# A three-helix minibinder against an XRE family transcriptional regulator

Target, an XRE family transcriptional regulator (possibly one domain of it): MENIDRHWIKVRLARMGRGAQARLADHLGIDPNKMSKIMSGTREIQQDEIPKVLSFFNARIVTHDNLDQDLETLLRGASKLNSDGKRLLQRQLNELLETPSLVQPSESSSRDKQSDSD

Starting binder, 69 residues: SILIRALLVFLELQDEVEEIFARYRKKGASEEKVFYELDKFLEEKYTDGDDVNAGLWAFEIYYRIKYEQ

Structure prediction before any mutation:
């Protein structure tokens, strides 16, 4: 039985990357403040919003399998680190993110190549 | 990347979240209740919903690593 609440939404948004919450808000036709209140539990999800939530996630294809397994592998390793090891890894991860040549372009820019009428 | 974001949240909060997991499991809470409380905790730590969602992703996987295997 699926109980569509804020937890159900949050788990699915986490797998969709940056900006997914804002895109959901646009799909629901609500402003970002109302969306934030839903996510915090201050505002209840309205009954007319439930079908729109379902259509948002059903209309998007997300390949989760290898991402979940990759994260599991990383978590198994990281969980064995002591405080100093965790701090070191945190610094290195932040340095990687601040080095644009080492970061995959985080972009909805899989380039619009659906048709090339050259 | 979403993996790096999730790992960073995990590294920052692992000890605190393990305390939450242990506390609610000791009370006999269901997995659903534990993840509900995890969500509340992450909302207190982050204003950026992407960080909260990344934490949920990481710690739900970690919960299963720790308690279901």
């Amino acid at each position: 039985m699926e109980n569509i609440d804020r937890h159900w939404i949050k788990v699915r948004l986490a797998r969709m990357g940056r900006g997914a919450q804002a895109r959901l808000a646009d799909h629901l036709g609500i402003d970002p403040n109302k969306m934030s209140k839903i996510m915090s539990g201050t505002r209840e999800i309205q009954q007319d919003e439930i079908p729109k939530v379902l259509s948002f996630f059903n209309a998007r294809i997300v390949t989760h399998d290898n991402l979940d397994q990759d994260l599991e592998t990383l978590l198994r390793g990281a969980s064995k680190l002591n405080s100093d090891g965790k701090r070191l890894l945190q610094r290195q991860l932040n340095e990687l993110l601040e080095t644009p040549s080492l970061v995959q372009p985080s972009e909805s820019s899989s380039r619009d190549k659906q048709s090339d009428s050259d | 990347s979403i993996l790096i974001r999730a790992l960073l949240v995990f590294l920052e909060l692992q000890d605190e979240v393990e305390e939450i997991f242990a506390r609610y499991r000791k009370k006999g809470a269901s997995e659903e209740k534990v993840f509900y409380e995890l969500d509340k905790f992450l909302e207190e730590k982050y204003t950026d919903g992407d960080d909260v969602n990344a934490g949920l992703w990481a710690f739900e996987i970690y919960y299963r690593i720790k308690y279901e295997q």

The site is mostly helical. The target offers a hydrophobic surface, including L67, L71, L74, L75, A78, L89 and L93, and beside it a basic region with R6, K10, R15 and the loop residue R18. The binder lays helix 1 and part of helix 3 against the leucines, while helix 2 and the start of helix 3 face the basic region.

Every structure and binding effect here comes from computer prediction, with nothing measured. Each design makes one or two substitutions in the best design so far and is compared with it.

## Helix 3 and its surroundings

The first design pairs Y62H with I65Q, and predicted binding is reduced. Both positions lie late in helix 3, where the tyrosine rests on the target's S79 and the isoleucine on its E72 and R76. Histidine only grazes the target. Glutamine hydrogen-bonds to the backbone of the target's E72 but leaves R76. The new polar contact may be poor compensation for the lost packing.

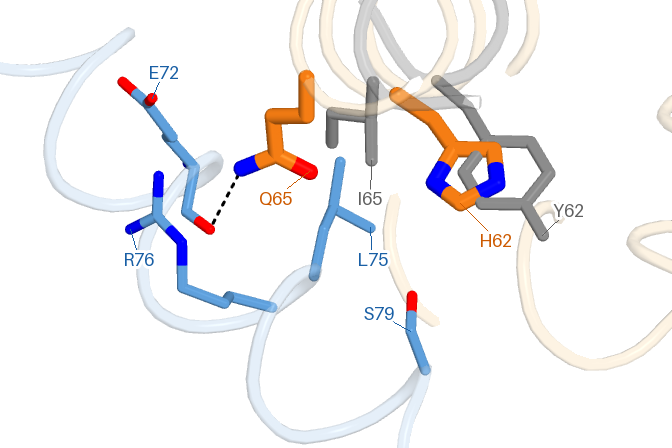
Y62H and I65Q near the target's E72, R76 and S79, with old side chains in gray, new ones in orange and target residues in blue. The close-ups each come from a single predicted structure, whose polar contacts are dashed; a bond that most other predictions lack is treated as absent in the text.

With E60D and I65V, also in helix 3, predicted binding is essentially unchanged. Valine, still branched and nonpolar, keeps the contacts with the target's E72 and R76. The shorter acid at 60 exchanges a hydrogen bond to the target's H7 for a salt bridge to its R15. These conservative changes appear tolerated, but the starting design remains the best so far.

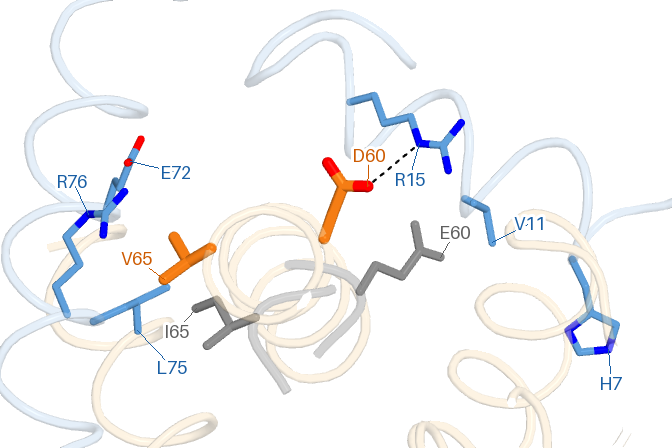
E60D and I65V with the target's H7, R15, E72 and R76.

A58V alone reduces predicted binding. This helix 3 alanine sits against the target's L75, and valine reaches L71 as well, so the contacts do not explain the loss. Valine may be crowded here, and its branch close to the backbone suits a helix less well than alanine's methyl group.

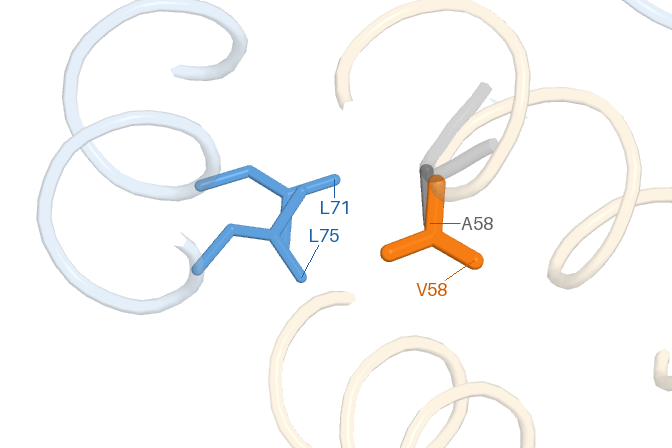
A58V beside the target's L71 and L75.

Combining F10Y in helix 1 with W57L in helix 3 leaves predicted binding reduced. Phenylalanine covers the target's L75, A78 and S79, whereas tyrosine in this model meets only L75. Leucine retains tryptophan's contacts with the target's L67 and L71, but loses R15 and cannot donate the hydrogen bond to D68. Packing thins at both positions, and neither substitution can be singled out.

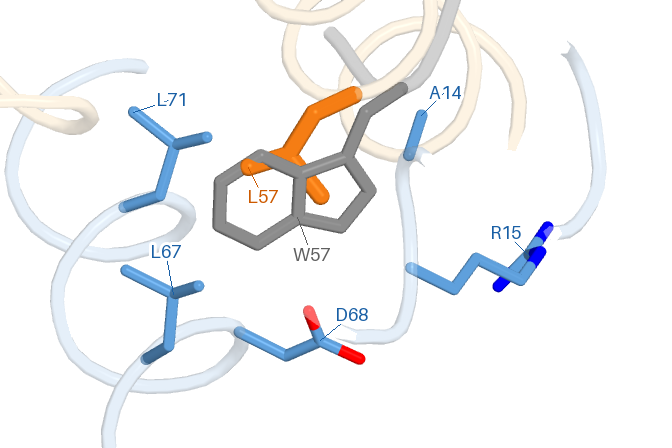
W57L among the target's R15, L67, D68 and L71.

Next come F10Q and E43W, for which predicted binding is sharply reduced. Glutamine replaces the ring lying on the target's L75 and A78 with a polar amide, and tryptophan removes the helix 2 charge that pairs with the target's K10. No reliable complex emerges, so the new contacts are unknown, and either change could be responsible.

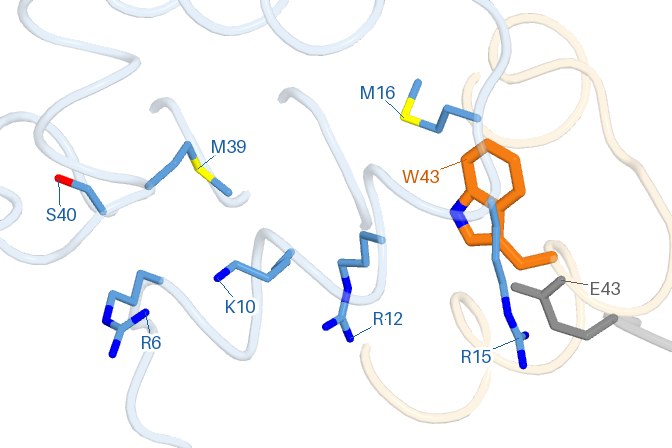
E43W near the target's R6, K10 and S40.

Predicted binding is reduced by L56F with A58P, both in helix 3. Leucine lies along the target's K10, while the larger phenylalanine finds no lasting partner. Proline adds the target's L71 to the L75 contact at 58, but it lacks a backbone NH and may distort the helix.

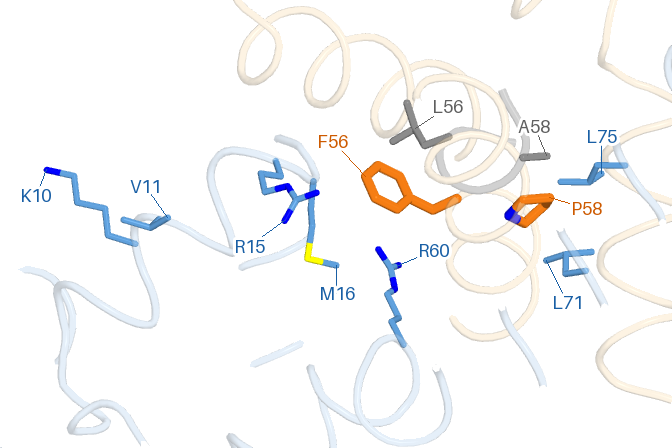
L56F and A58P with the target's K10, L71 and L75.

## Along the target's leucine-rich surface

F10Y returns, now with A54I, and predicted binding is improved. Tyrosine keeps the ring on the target's L75 and A78 and meets K86 in place of S79, plausibly a good fit where a nonpolar surface borders a polar one. In helix 3, isoleucine at 54 only skims the target's A14, as alanine does. The credit cannot be divided, and both substitutions carry forward in the new best design so far.

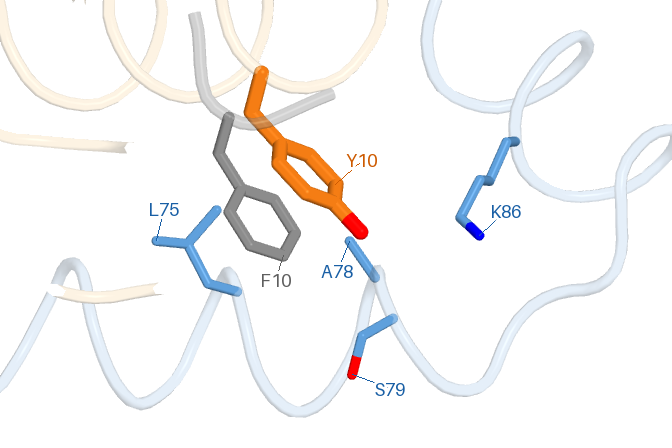
F10Y with the target's L75, A78, S79 and K86.

F35L together with I61A greatly reduces predicted binding, leaving no dependable model of the complex. The phenylalanine in helix 2 has no persistent target contact at this stage, whereas the isoleucine in helix 3 nestles among the target's D68, L71, E72 and L75. A cavity left by alanine is the likelier cause, though F35L could disturb the binder's own fold.

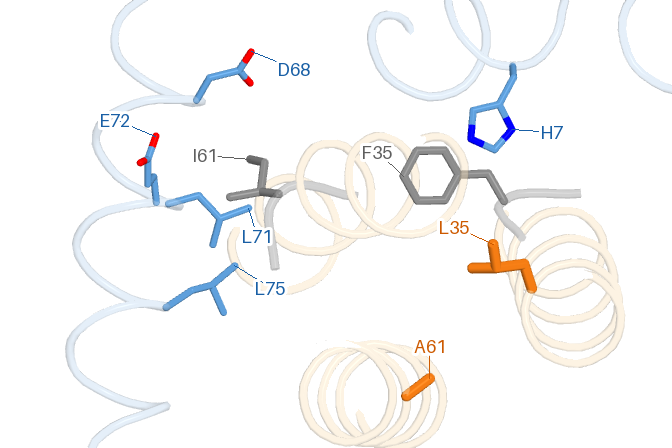
F35L and I61A, overlaid on the earlier design's pose, with the target's H7, D68, L71, E72 and L75.

For I4A with L8P, predicted binding is much reduced. These helix 1 residues both lean on the target's L93, with the isoleucine also reaching L97 and the leucine Q90. Alanine removes hydrophobic bulk and proline tends to break helices. Either could explain why the binder can no longer be placed with confidence.

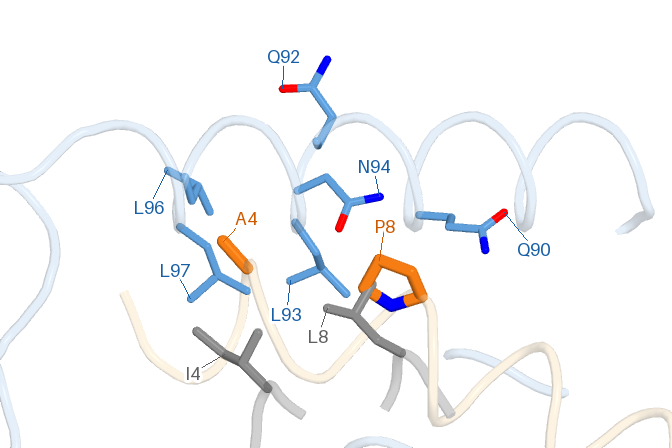
I4A and L8P, overlaid on the earlier design's pose, near the target's Q90, L93 and L97.

L11A and E60F also bring a large reduction in predicted binding. The helix 1 leucine fits against the target's K86, L89 and Q90, a span that alanine is too short to cover. Phenylalanine puts a bulky ring where the glutamate only brushes the target's H7 and V11. With no trustworthy pose, lost packing at 11 is a plausible but unisolated cause.

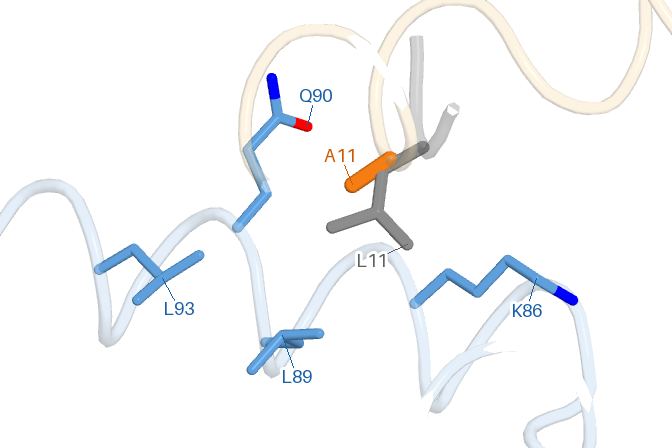
L11A facing the target's K86, L89, Q90 and L93.

The single substitution L3M reduces predicted binding severely. Near the start of helix 1, leucine sits among the target's L67, D70, L71 and L74. Methionine is similarly hydrophobic, but longer, unbranched and more flexible. Its placement is too uncertain to read, yet the result suggests that shape matters in this pocket.

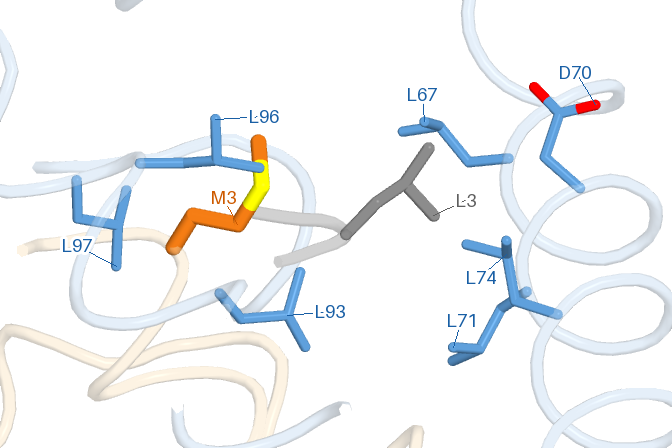
L3M, overlaid on the earlier design's pose, among the target's L67, D70, L71 and L74.

With F35Y and A58W, predicted binding is reduced. Tyrosine gains only a glancing contact with the target's H7. Tryptophan, for all its size, engages the target's L71 and L75 as lightly as alanine now does. Every replacement tried at 58 is larger than alanine and comes with a loss, suggesting little spare room, although only A58V is tested alone.

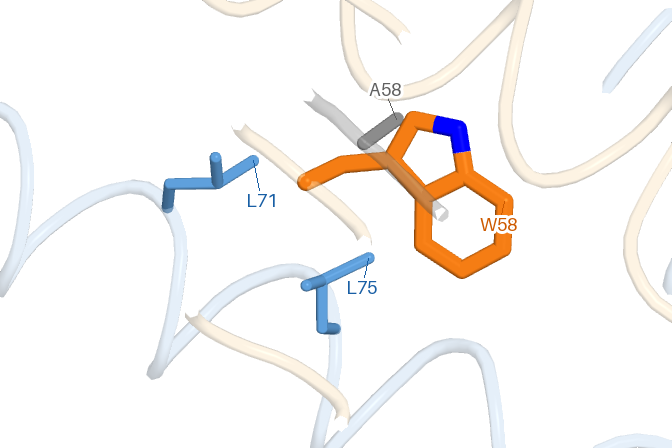
A58W beside the target's L71 and L75.

## The basic region and the flanking helix 1 contacts

R5D reverses a charge in helix 1, and predicted binding is improved. Arginine makes no stable contact here, and in the starting model it lies near the target's like-charged R18. Aspartate forms a salt bridge with R18, and the binder's D51 now does so too. Replacing likely repulsion with attraction is a reasonable explanation. R5D joins F10Y and A54I in the best design so far.

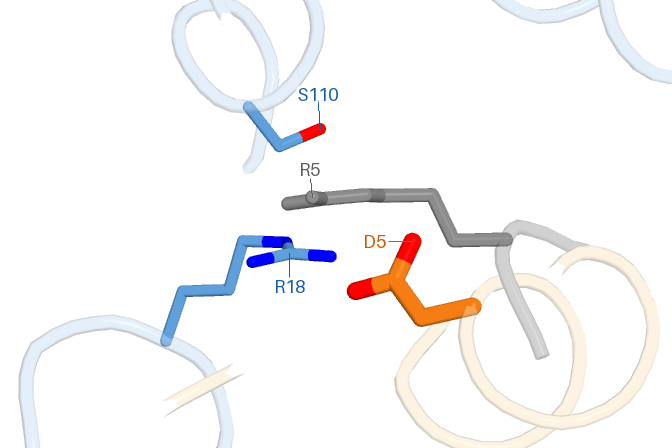
R5D with the target's R18 and S110.

When Y10E is combined with E60R, predicted binding is strongly reduced and the pose becomes unreliable. Glutamate puts a charge where the ring covers the target's L75 and A78. Arginine replaces an acid hydrogen-bonded to the target's H7 and brings positive charge toward the basic region. As with F10Q, loss of the aromatic ring accompanies a large drop, but again a second substitution may contribute.

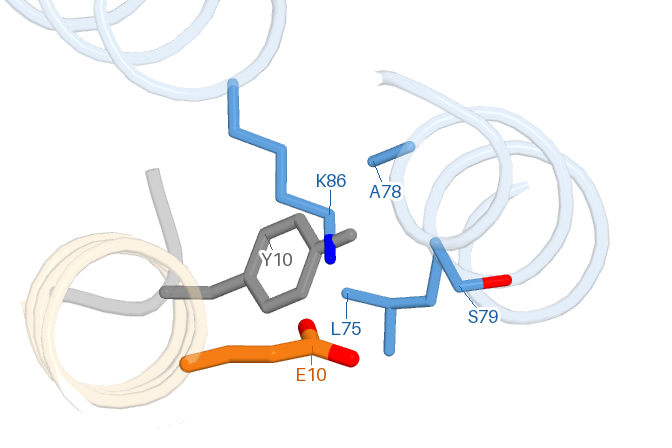
Y10E facing the target's L75, A78, S79 and K86.

L3M is tried again, this time with D5 in place, and predicted binding is once more greatly reduced. Leucine contacts the target's L67, D70 and L71, while methionine yields no convincing bound arrangement. The same result in two backgrounds strengthens the case for leucine's shape.

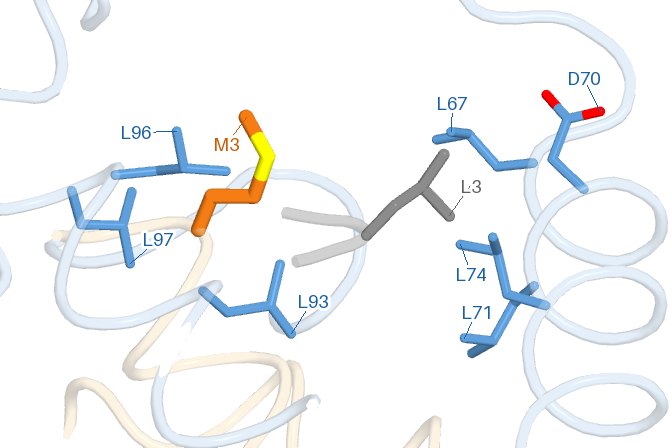
L3M, overlaid on the earlier design's pose, near the target's L67, D70 and L71.

Trimming one carbon with I54V reduces predicted binding. By now the isoleucine early in helix 3 contacts both A14 and R18 of the target, and valine reaches only A14. The extra length probably lets isoleucine lie against the nonpolar stem of the arginine, whose charged tip pairs with the binder's acids.

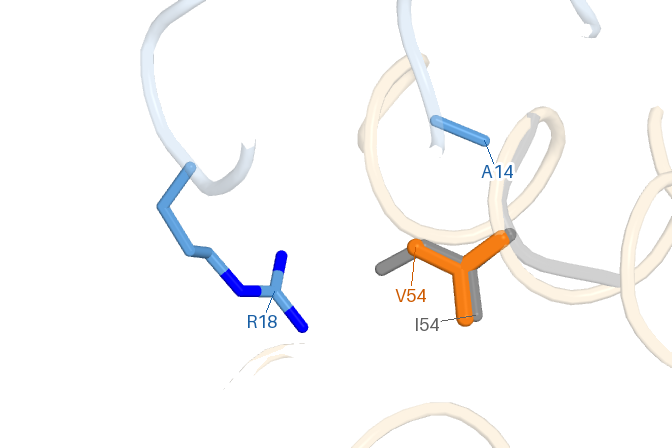
I54V beside the target's A14 and R18.

E43A leaves predicted binding about the same. Alanine gives up glutamate's salt bridge to the target's K10 and its contact with S40. The bridge may be worth little because it is exposed to water, or because the binder's D39 also pairs with K10. This hints that F10Q is the costlier half of the earlier F10Q and E43W design, though tryptophan could clash where alanine does not. The best design so far keeps E43.

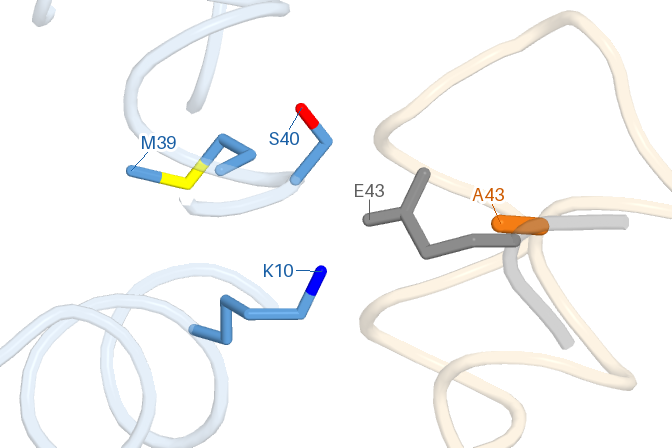
E43A near the target's K10, M39 and S40.

S1E with D39Y gives much reduced predicted binding and no credible pose. The N-terminal serine hydrogen-bonds through its backbone to the target's E107, so glutamate could bring like charges together. In helix 2, tyrosine removes the acid that bridges the target's R6 and K10. Losing those salt bridges may matter more, but the substitutions are not tested separately.

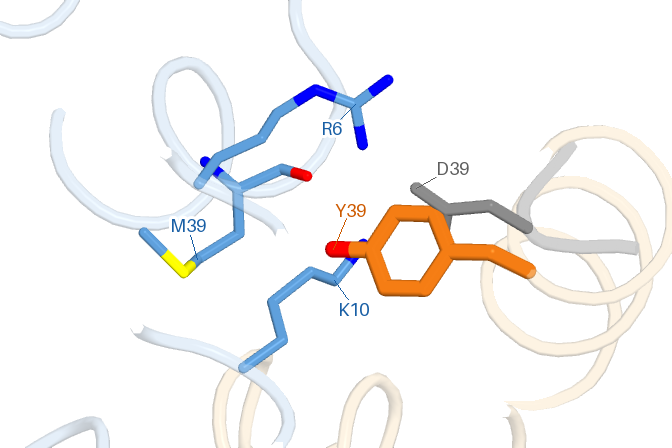
D39Y, overlaid on the earlier design's pose, with the target's R6, K10 and M39.

Pairing D15E with W57L improves predicted binding. In helix 1, the aspartate has no regular target contact, and the longer glutamate just reaches the target's S83. Leucine at 57 keeps contact with the target's A14, R15 and L71, but gives up L67 and the hydrogen bond to D68, while the binder's I2 takes up L67. These contacts do not clearly explain the gain. W57L appears earlier in a design with reduced predicted binding, so either its effect depends on context or D15E supplies the benefit. Both substitutions are kept.

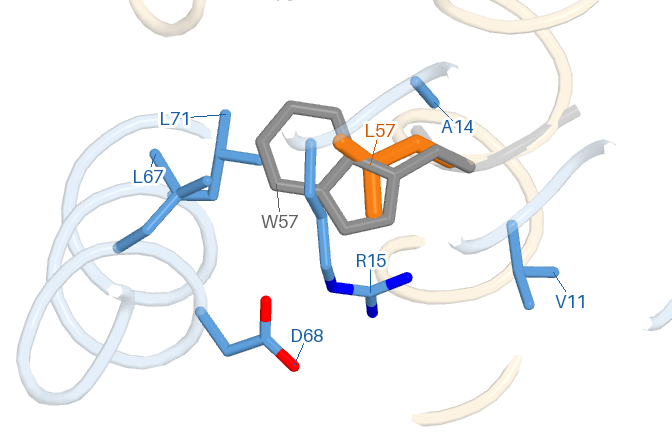
W57L among the target's A14, R15, L67, D68 and L71.

## What this target wants from a binder

The best design overall carries R5D, F10Y, D15E, A54I and W57L. Its predicted binding is greatly improved over the start, and its interface is modelled with confidence.

Its sequence: SILIDALLVYLELQEEVEEIFARYRKKGASEEKVFYELDKFLEEKYTDGDDVNIGLLAFEIYYRIKYEQ

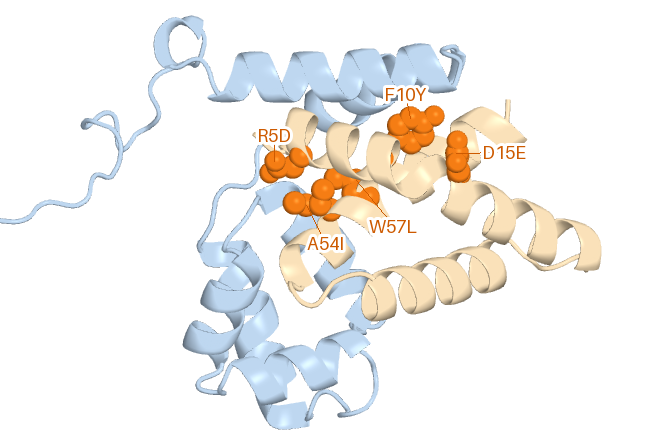
The whole final complex, with the target in pale blue, the binder in pale orange and side chains that differ from the start as orange spheres.

The predictions favor a well-fitted hydrophobic face against the target's leucines. On the binder, that means leucine at 3, an aromatic ring at 10, and substantial aliphatic side chains at 4, 8, 11 and 61, though only position 3 among these is tested alone. Position 58 does best as alanine. Position 57 can hold tryptophan or leucine depending on context, and 65 accepts isoleucine or valine.

Toward the basic region, the predictions favor aspartate at binder position 5 to pair with the target's R18, and isoleucine at 54 to lie alongside that arginine. Keeping an acid at 39, facing the target's R6 and K10, and another at 60 also looks prudent, whereas the acid at 43 appears dispensable.

They disfavor positive charge near the target's R18, methionine at binder position 3 and added bulk at 58. With less certainty, because these changes come in pairs, they also argue against proline within the helices, small polar or acidic replacements for the ring at 10, and cutting the large hydrophobic contacts back to alanine.